# Shaping a minibinder against pyruvate synthase

Our target is bacterial pyruvate synthase.

Target sequence: MGKSQQEEAKAVECGYWHLWRYNPALEAEGKNPFTLDSKEPQWDKFDEFLKGEVRFASVLKSFPDQAAELFEAAKANAQWRYNNYRRLARQQWGVDPDAASAE

Starting binder sequence: SLEAMRELQIRRAFGMMLGMRRDQLERSGNEELKRRALRIARDYMRELREKVRGVESQEEFDYHLSLSVEKAAFDIFIAIPLNQ

Structure prediction before any mutation:
């Protein structure tokens, strides 16, 4: 299982996944419930990580003409998520507490 | 209780992720994609609940929670733009 933990660390490092905490008990204390734990990703490692993932290797095989656009879109999505998390982490408490509900 | 707080954390974290994507899902106009996104989130929530059973460390729980939400967010992203 060391490879699985290694792959998770690479995923965080390249920005495939971001680490954060959401603690609603902090809401009750009038504090921001969101904390961003991961540093800004090393985005230049993103594409190599994707190529090593079975799902994306399958996309390269099945849709080779579209793979470059997919990889750029996936990176942009990961950057978009990170930027949203940075904003949430800096936000004064008043962030919509009902993001989990009301659907 | 610890279990009640964890359940609230899970629901709020996944709700945050879905809320971030609400505009994308609404603009798609495809009700099947919306239902699929909700199903993806619920499946990851169920898997997470099993994975953290017996986890005592809050640090370990928080790690699993954020990664589970991130996996769901990515699968939803893939389902929306690449659903050919």
């Amino acid at each position: 299982m060391g490879k699985s933990q290694q792959e998770e660390a690479k995923a965080v490092e390249c920005g495939y996944w971001h680490l954060w905490r959401y603690n609603p008990a902090l809401e009750a204390e009038g504090k921001n419930p969101f904390t961003l734990d991961s540093k800004e990703p090393q985005w230049d490692k993103f594409d190599e990580f994707l190529k090593g993932e079975v799902r994306f290797a399958s996309v390269l095989k099945s849709f080779p003409d579209q793979a470059a656009e997919l990889f750029e879109a996936a990176k942009a999505n990961a950057q978009w998520r990170y930027n949203n998390y940075r904003r949430l982490a800096r936000q004064q408490w008043g962030v919509d507490p009902d993001a989990a509900s009301a659907e | 209780s610890l279990e009640a707080m964890r359940e609230l954390q899970i629901r709020r974290a996944f709700g945050m992720m879905l809320g971030m994507r609400r505009d994308q899902l609404e603009r798609s106009g495809n009700e099947e994609l919306k239902r699929r996104a909700l199903r993806i989130a619920r499946d990851y929530m169920r898997e997470l609940r099993e994975k953290v059973r017996g986890v005592e460390s809050q640090e370990e729980f928080d790690y699993h929670l954020s990664l589970s939400v991130e996996k769901a967010a990515f699968d939803i992203f893939i389902a929306i733009p690449l659903n050919q």

Every structure and binding effect here is predicted by computation, and none is measured in a laboratory.

## 1. D62E, L67H, E70Y

We begin with D62E, L67H and E70Y in the binder's third helix, and the calculation strongly disfavors them. Look at what E70 does beforehand: it forms a salt bridge with target R81 and hydrogen bonds to target W20, Y85 and the H18 backbone. Tyrosine lacks that charge, but the variant cannot be placed reliably, so the cause stays uncertain. We keep the starting design.

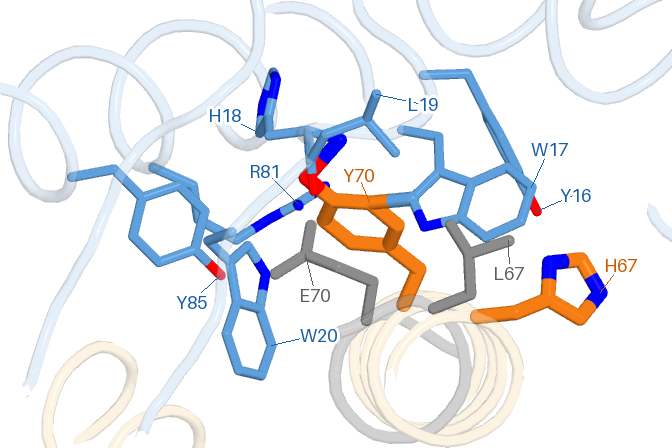
E70Y and L67H near target W17, W20 and R81, with old side chains gray, new ones orange and target residues blue. The close-ups each come from a single predicted structure, whose polar contacts are dashed; the text goes by what most predictions agree on, which may be fewer bonds.

## 2. A13Q, K71P, F74L

Next come A13Q, K71P and F74L, also strongly disfavored. Binder Q13 gains a hydrogen bond to the target's Y22 backbone, but L74 loses phenylalanine's reach to target F56 and A74. Proline may also strain the third helix.

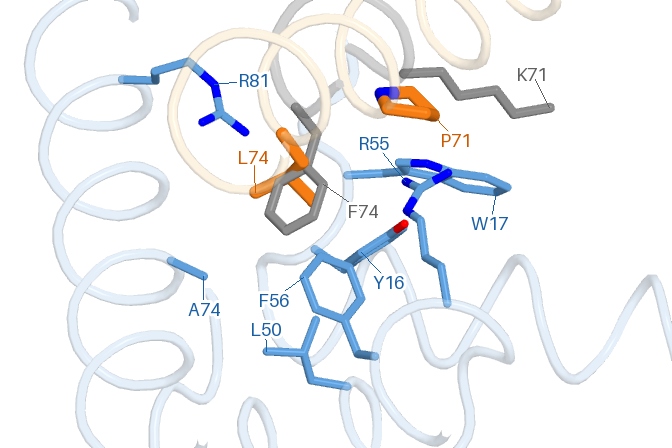
F74L and K71P beside target Y16, W17 and F56.

## 3. Y63R, H64R, K71R

The calculation favors Y63R, H64R and K71R, so all three enter the best design so far. Position 63 gives up its hydrogen bond to target E8 and rests against target W17, while R71 moves to target Y16. Position 64, previously without a lasting partner, forms a salt bridge with that same E8. Charge pairing plausibly helps, though we cannot divide the credit.

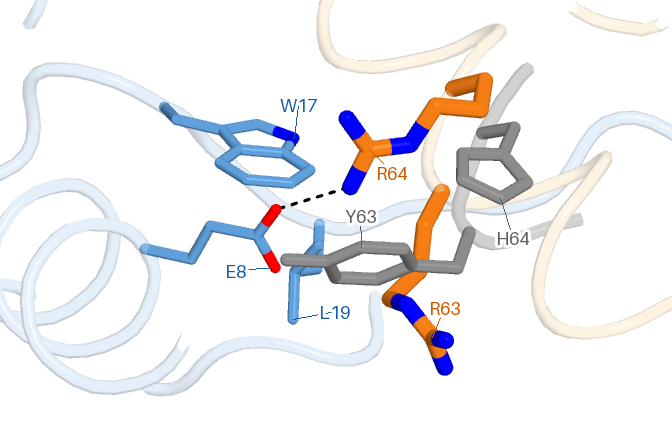
Y63R and H64R with target E8, W17 and L19.

## 4. R12M, R21Q, R63M

Against this new baseline, R12M, R21Q and R63M are heavily disfavored. In the first helix, methionine at 12 still touches target Y22 but cannot replace the salt bridge to target E27. The other mutations loosen contacts with target W80 and W17.

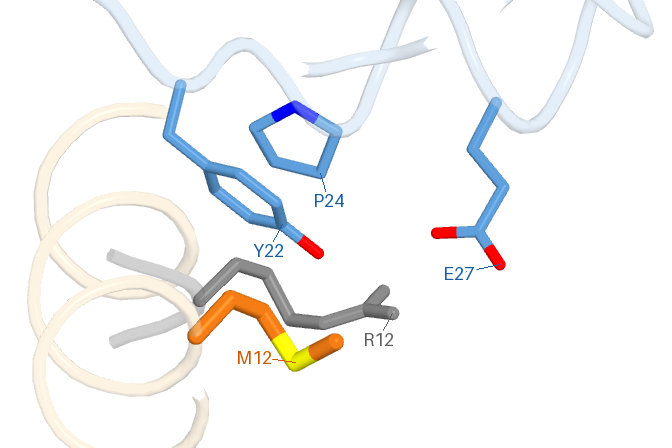
R12M near target Y22, P24 and E27.

## 5. G15K, F77E

G15K with F77E leaves the calculation about even, and we adopt neither. Binder E77 gains a salt bridge to target R81, while K15 finds no regular partner. Binder F74 slips away from target F46 and R81, perhaps offsetting the gain.

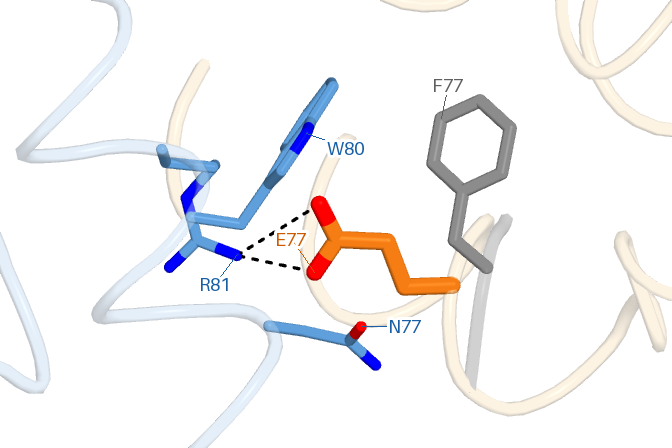
F77E beside target N77, W80 and R81.

## 6. A13I, E70L

Now take A13I and E70L, a strongly disfavored pair. No dependable complex emerges, so we reason from chemistry: leucine cannot make glutamate's hydrogen bonds, and isoleucine might crowd target W20, where the small alanine fits.

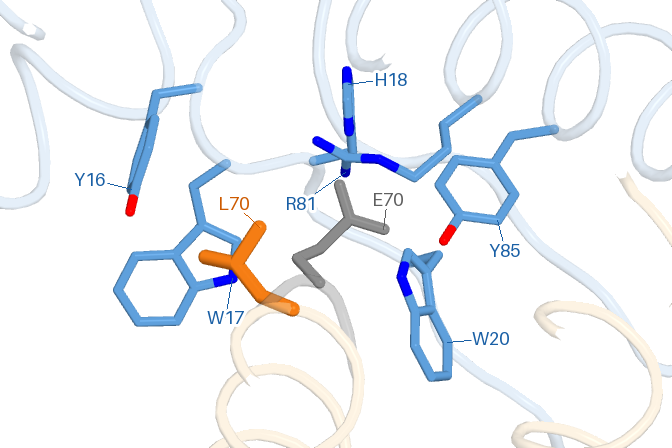
E70L among target H18, W20, R81 and Y85.

## 7. R12Q, L67A, F74K

R12Q, L67A and F74K are disfavored by a wide margin. The original residues supply a salt bridge to target E27 and nonpolar contacts with target W17 and Y16. Each replacement seems less suited to its job, although the new arrangement is too uncertain to inspect.

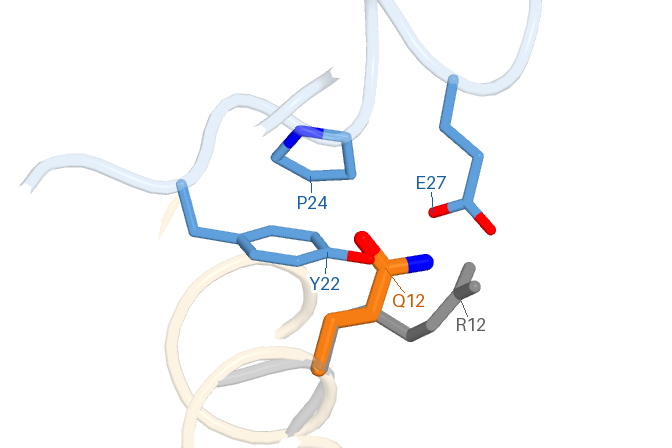
R12Q, overlaid on the earlier design's pose, near target Y22 and E27.

## 8. M5E, G15K, F77E

The calculation is essentially indifferent to M5E, G15K and F77E, so we leave them behind. The bridge from binder E77 to target R81 reappears, while position 5 lets go of target P24. That contact may be dispensable.

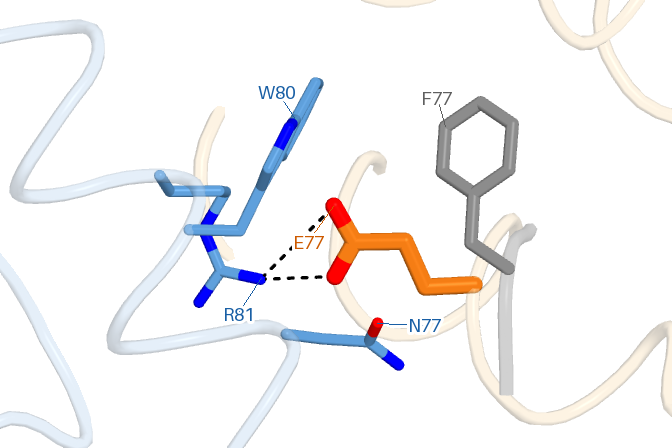
F77E with target N77, W80 and R81.

## 9. R64V, E70F, F74W

With R64V, E70F and F74W, the design is strongly disfavored. The binder loses the charges that pair with target E8 and R81, and takes on a bulkier ring at 74. Without a trustworthy structure, we cannot say whether that ring fits.

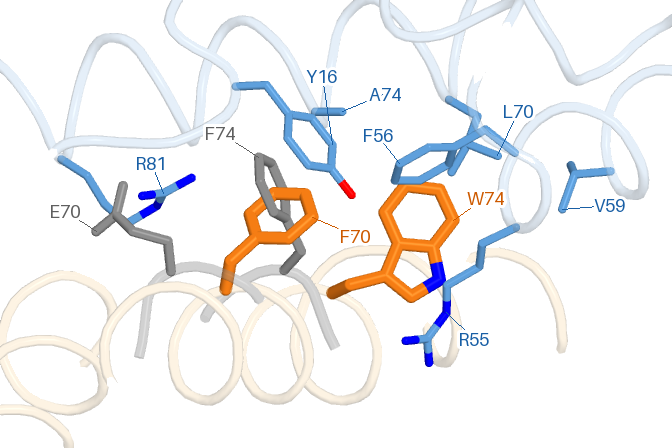
F74W and E70F near target Y16, F56 and R81.

## 10. M20L, I80Y

The calculation disfavors M20L with I80Y. Leucine keeps methionine's contacts with target W80, N84 and Y85 but misses R81, and binder Y80 finds nothing steady to hold. Methionine's longer, flexible chain may suit this surface better.

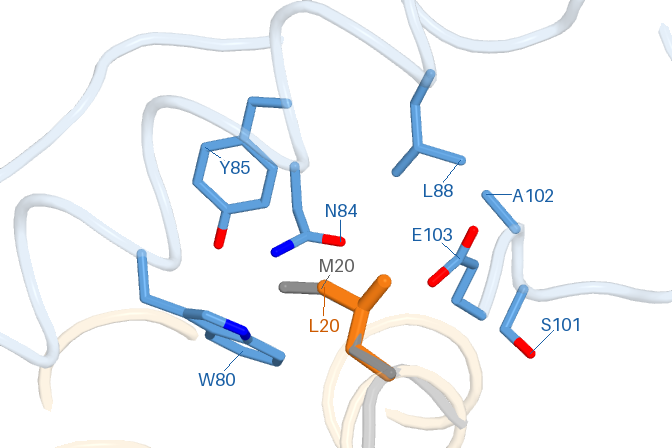
M20L against target W80, N84 and Y85.

## 11. R12E, F74Y

R12E and F74Y are disfavored as well. Tyrosine adds hydrogen bonds to target R81 and the Y16 backbone, but reversing the charge at 12 removes the bridge to target E27. Notice that new hydrogen bonds do not guarantee better predicted binding.

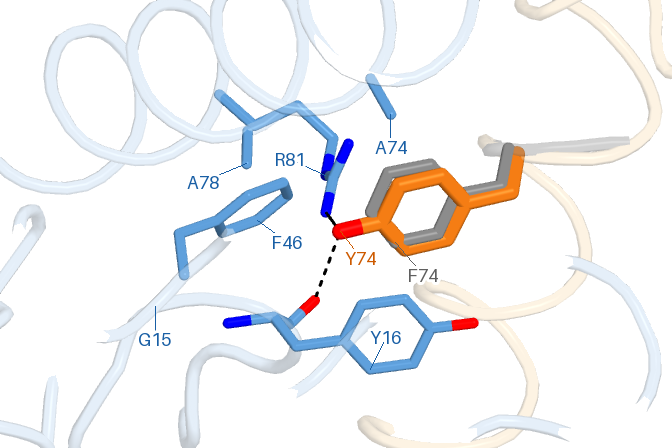
F74Y beside target Y16, A74 and R81.

## 12. R12N, R21L

This step brings R12N and R21L, which the calculation strongly disfavors. Asparagine stays against target Y22 without bridging to E27, and leucine loses arginine's contact with target W80. Binder M16 also parts from target Y22.

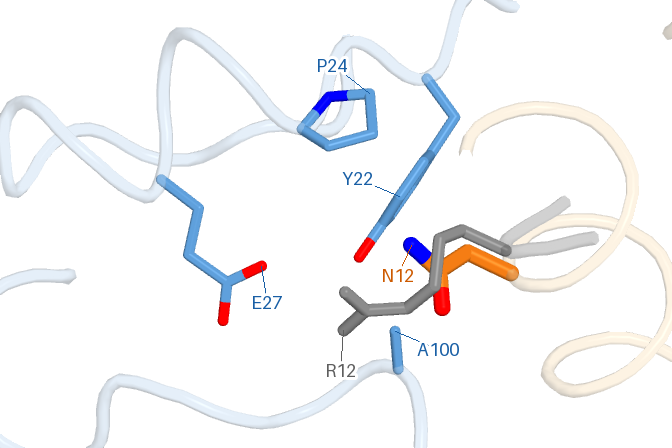
R12N near target Y22, P24 and E27.

## 13. R12Q, R64I

What about R12Q with R64I? It is heavily disfavored. Glutamine gains a hydrogen bond to target Y22, yet the salt bridges to target E27 and E8 both disappear. These acidic residues appear to prefer positive partners.

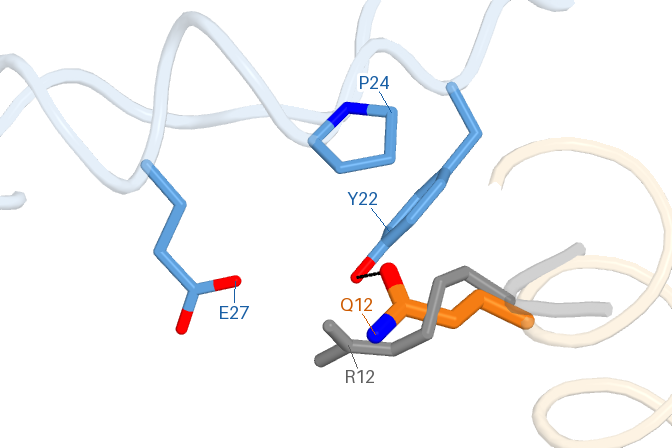
R12Q with target Y22, P24 and E27.

## 14. L67Y, V69F, F74R

Together, L67Y, V69F and F74R are disfavored. Binder Y67 stays on target W17, and F69 extends to target Y85. However, R74 brings positive charge close to target R55 and R81, and binder E70 loses its hydrogen bond to target W20. Either could outweigh the added packing.

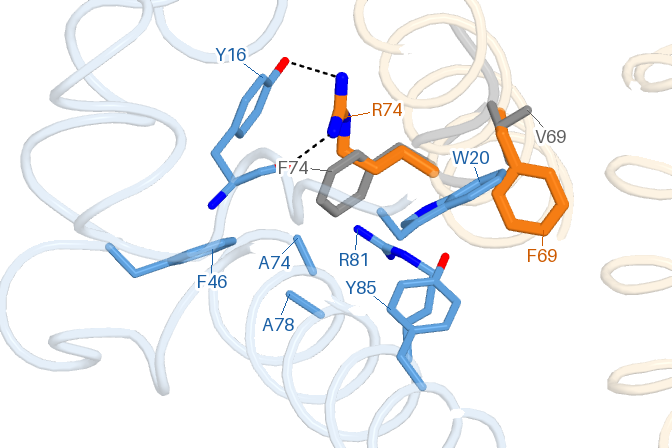
F74R and V69F among target Y16, W20, R81 and Y85.

## 15. L8I, D62G, E70R

The calculation strongly disfavors L8I, D62G and E70R. It cannot settle on a binding arrangement, but we can suspect repulsion where arginine replaces the acidic partner of target R81. Glycine also removes a side chain that meets target R21.

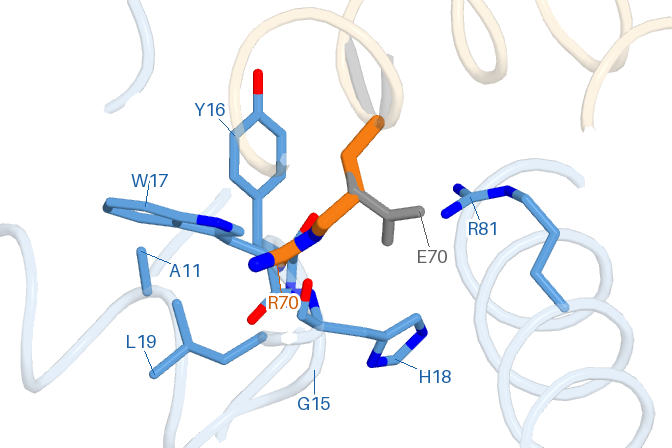
E70R, overlaid on the earlier design's pose, near target H18 and R81.

## 16. S66K, R71V

S66K and R71V come out strongly disfavored. Beforehand, the small serine hydrogen bonds to target W17 and sits against W20, while the arginine meets target Y16. Lysine may be too large here, though we have no reliable structure to check.

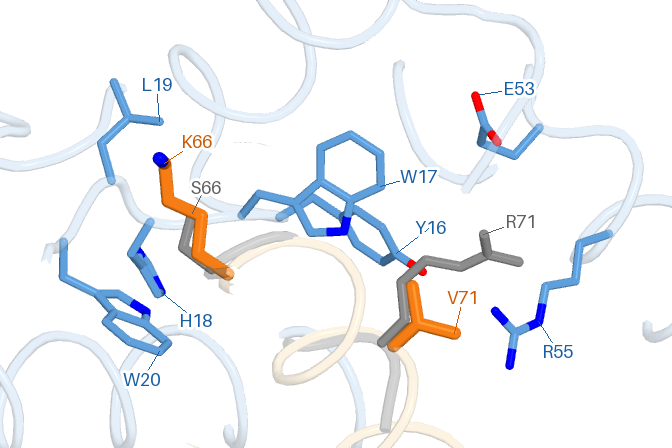
S66K and R71V beside target Y16, W17 and W20.

## 17. F77E, P81K

F77E with P81K is favored by the calculation, and both join the best design so far. Where phenylalanine only grazes target N77, glutamate lies against it and forms a salt bridge with target R81. Position 81 trades target V59 and F63 for L70 and A73, and removing proline may relax the helix. F77E brings no net gain in steps 5 and 8, which points toward P81K or the combination, but we never see P81K alone.

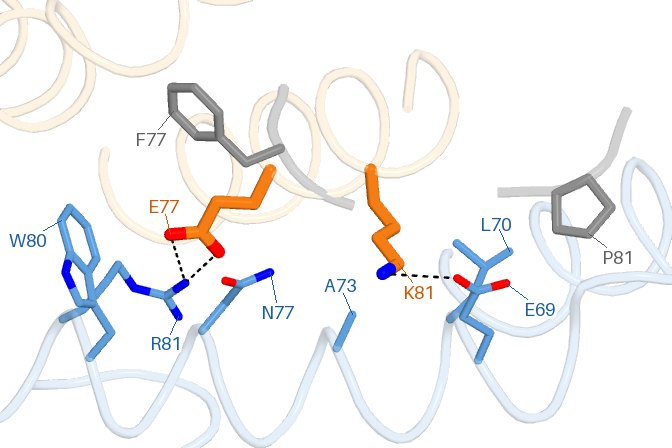
P81K and F77E near target L70, A73 and R81, with the old binder overlaid on the new pose.

## 18. S66G, E70D

From this updated design, S66G and E70D are disfavored. Aspartate preserves glutamate's hydrogen bonds and salt bridge but loses its packing against target W17, H18 and Y85. Glycine scarcely reaches target W20, and binder E77 loses its bridge. Reach seems to matter alongside charge.

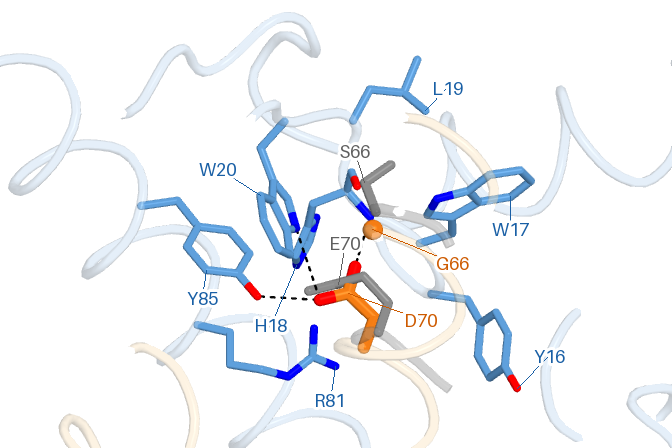
E70D and S66G among target W17, H18, W20 and R81.

## 19. M16A, A73S

M16A and A73S are disfavored by a large margin. Methionine nestles among target W20, Y22, F34 and L88, and alanine holds none of them. Position 73 only brushes the target either way, so the vacated hydrophobic patch is the likelier explanation.

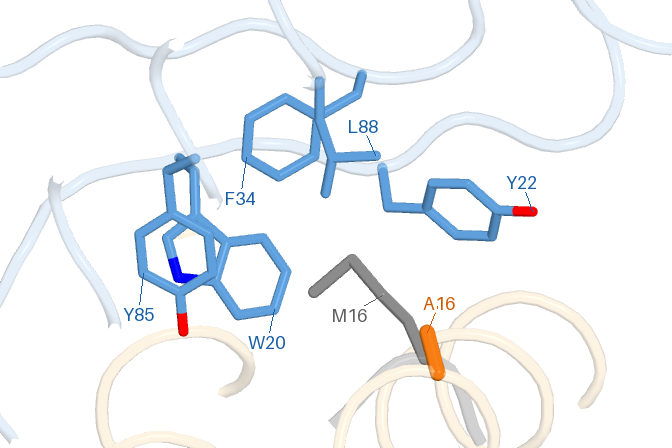
M16A with target W20, Y22, F34 and L88.

## What this target wants

The best design overall carries Y63R, H64R, K71R, F77E and P81K. The calculation strongly favors it over the start and models its interface with confidence.

Final binder sequence: SLEAMRELQIRRAFGMMLGMRRDQLERSGNEELKRRALRIARDYMRELREKVRGVESQEEFDRRLSLSVERAAFDIEIAIKLNQ

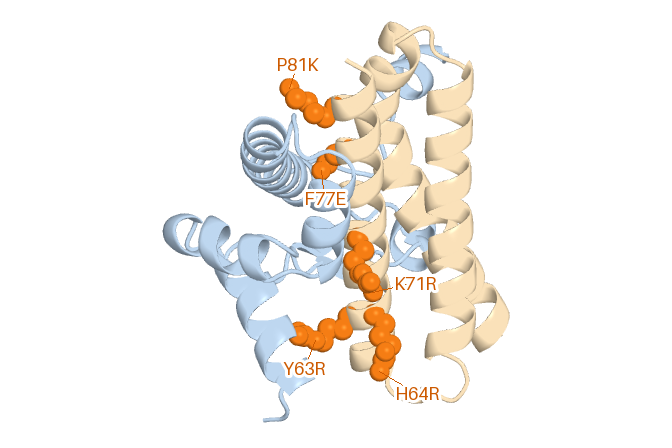
The final complex, with the target pale blue, the binder pale orange and side chains that differ from the start as orange spheres.

So what do we take away? Mutations always arrive in groups here, so individual preferences are inferences. On the binder's first helix, the predictions favor arginine at 12 to pair with target E27, methionine at 16 for the hydrophobic patch around target W20, and methionine at 20 against target W80 and Y85.

On the third helix, they favor glutamate at 70, where it combines charge, hydrogen bonding and packing, with a small serine at 66 and phenylalanine at 74. They also favor positive charge near target E8, whose salt bridge comes from binder R63 in the final model. Farther along, they favor glutamate at 77 together with lysine at 81.

The predictions argue against neutralizing or reversing the charges at 12 and 70, shortening the side chains at 16 and 70, or putting positive charge at 74, close to the target's own arginines.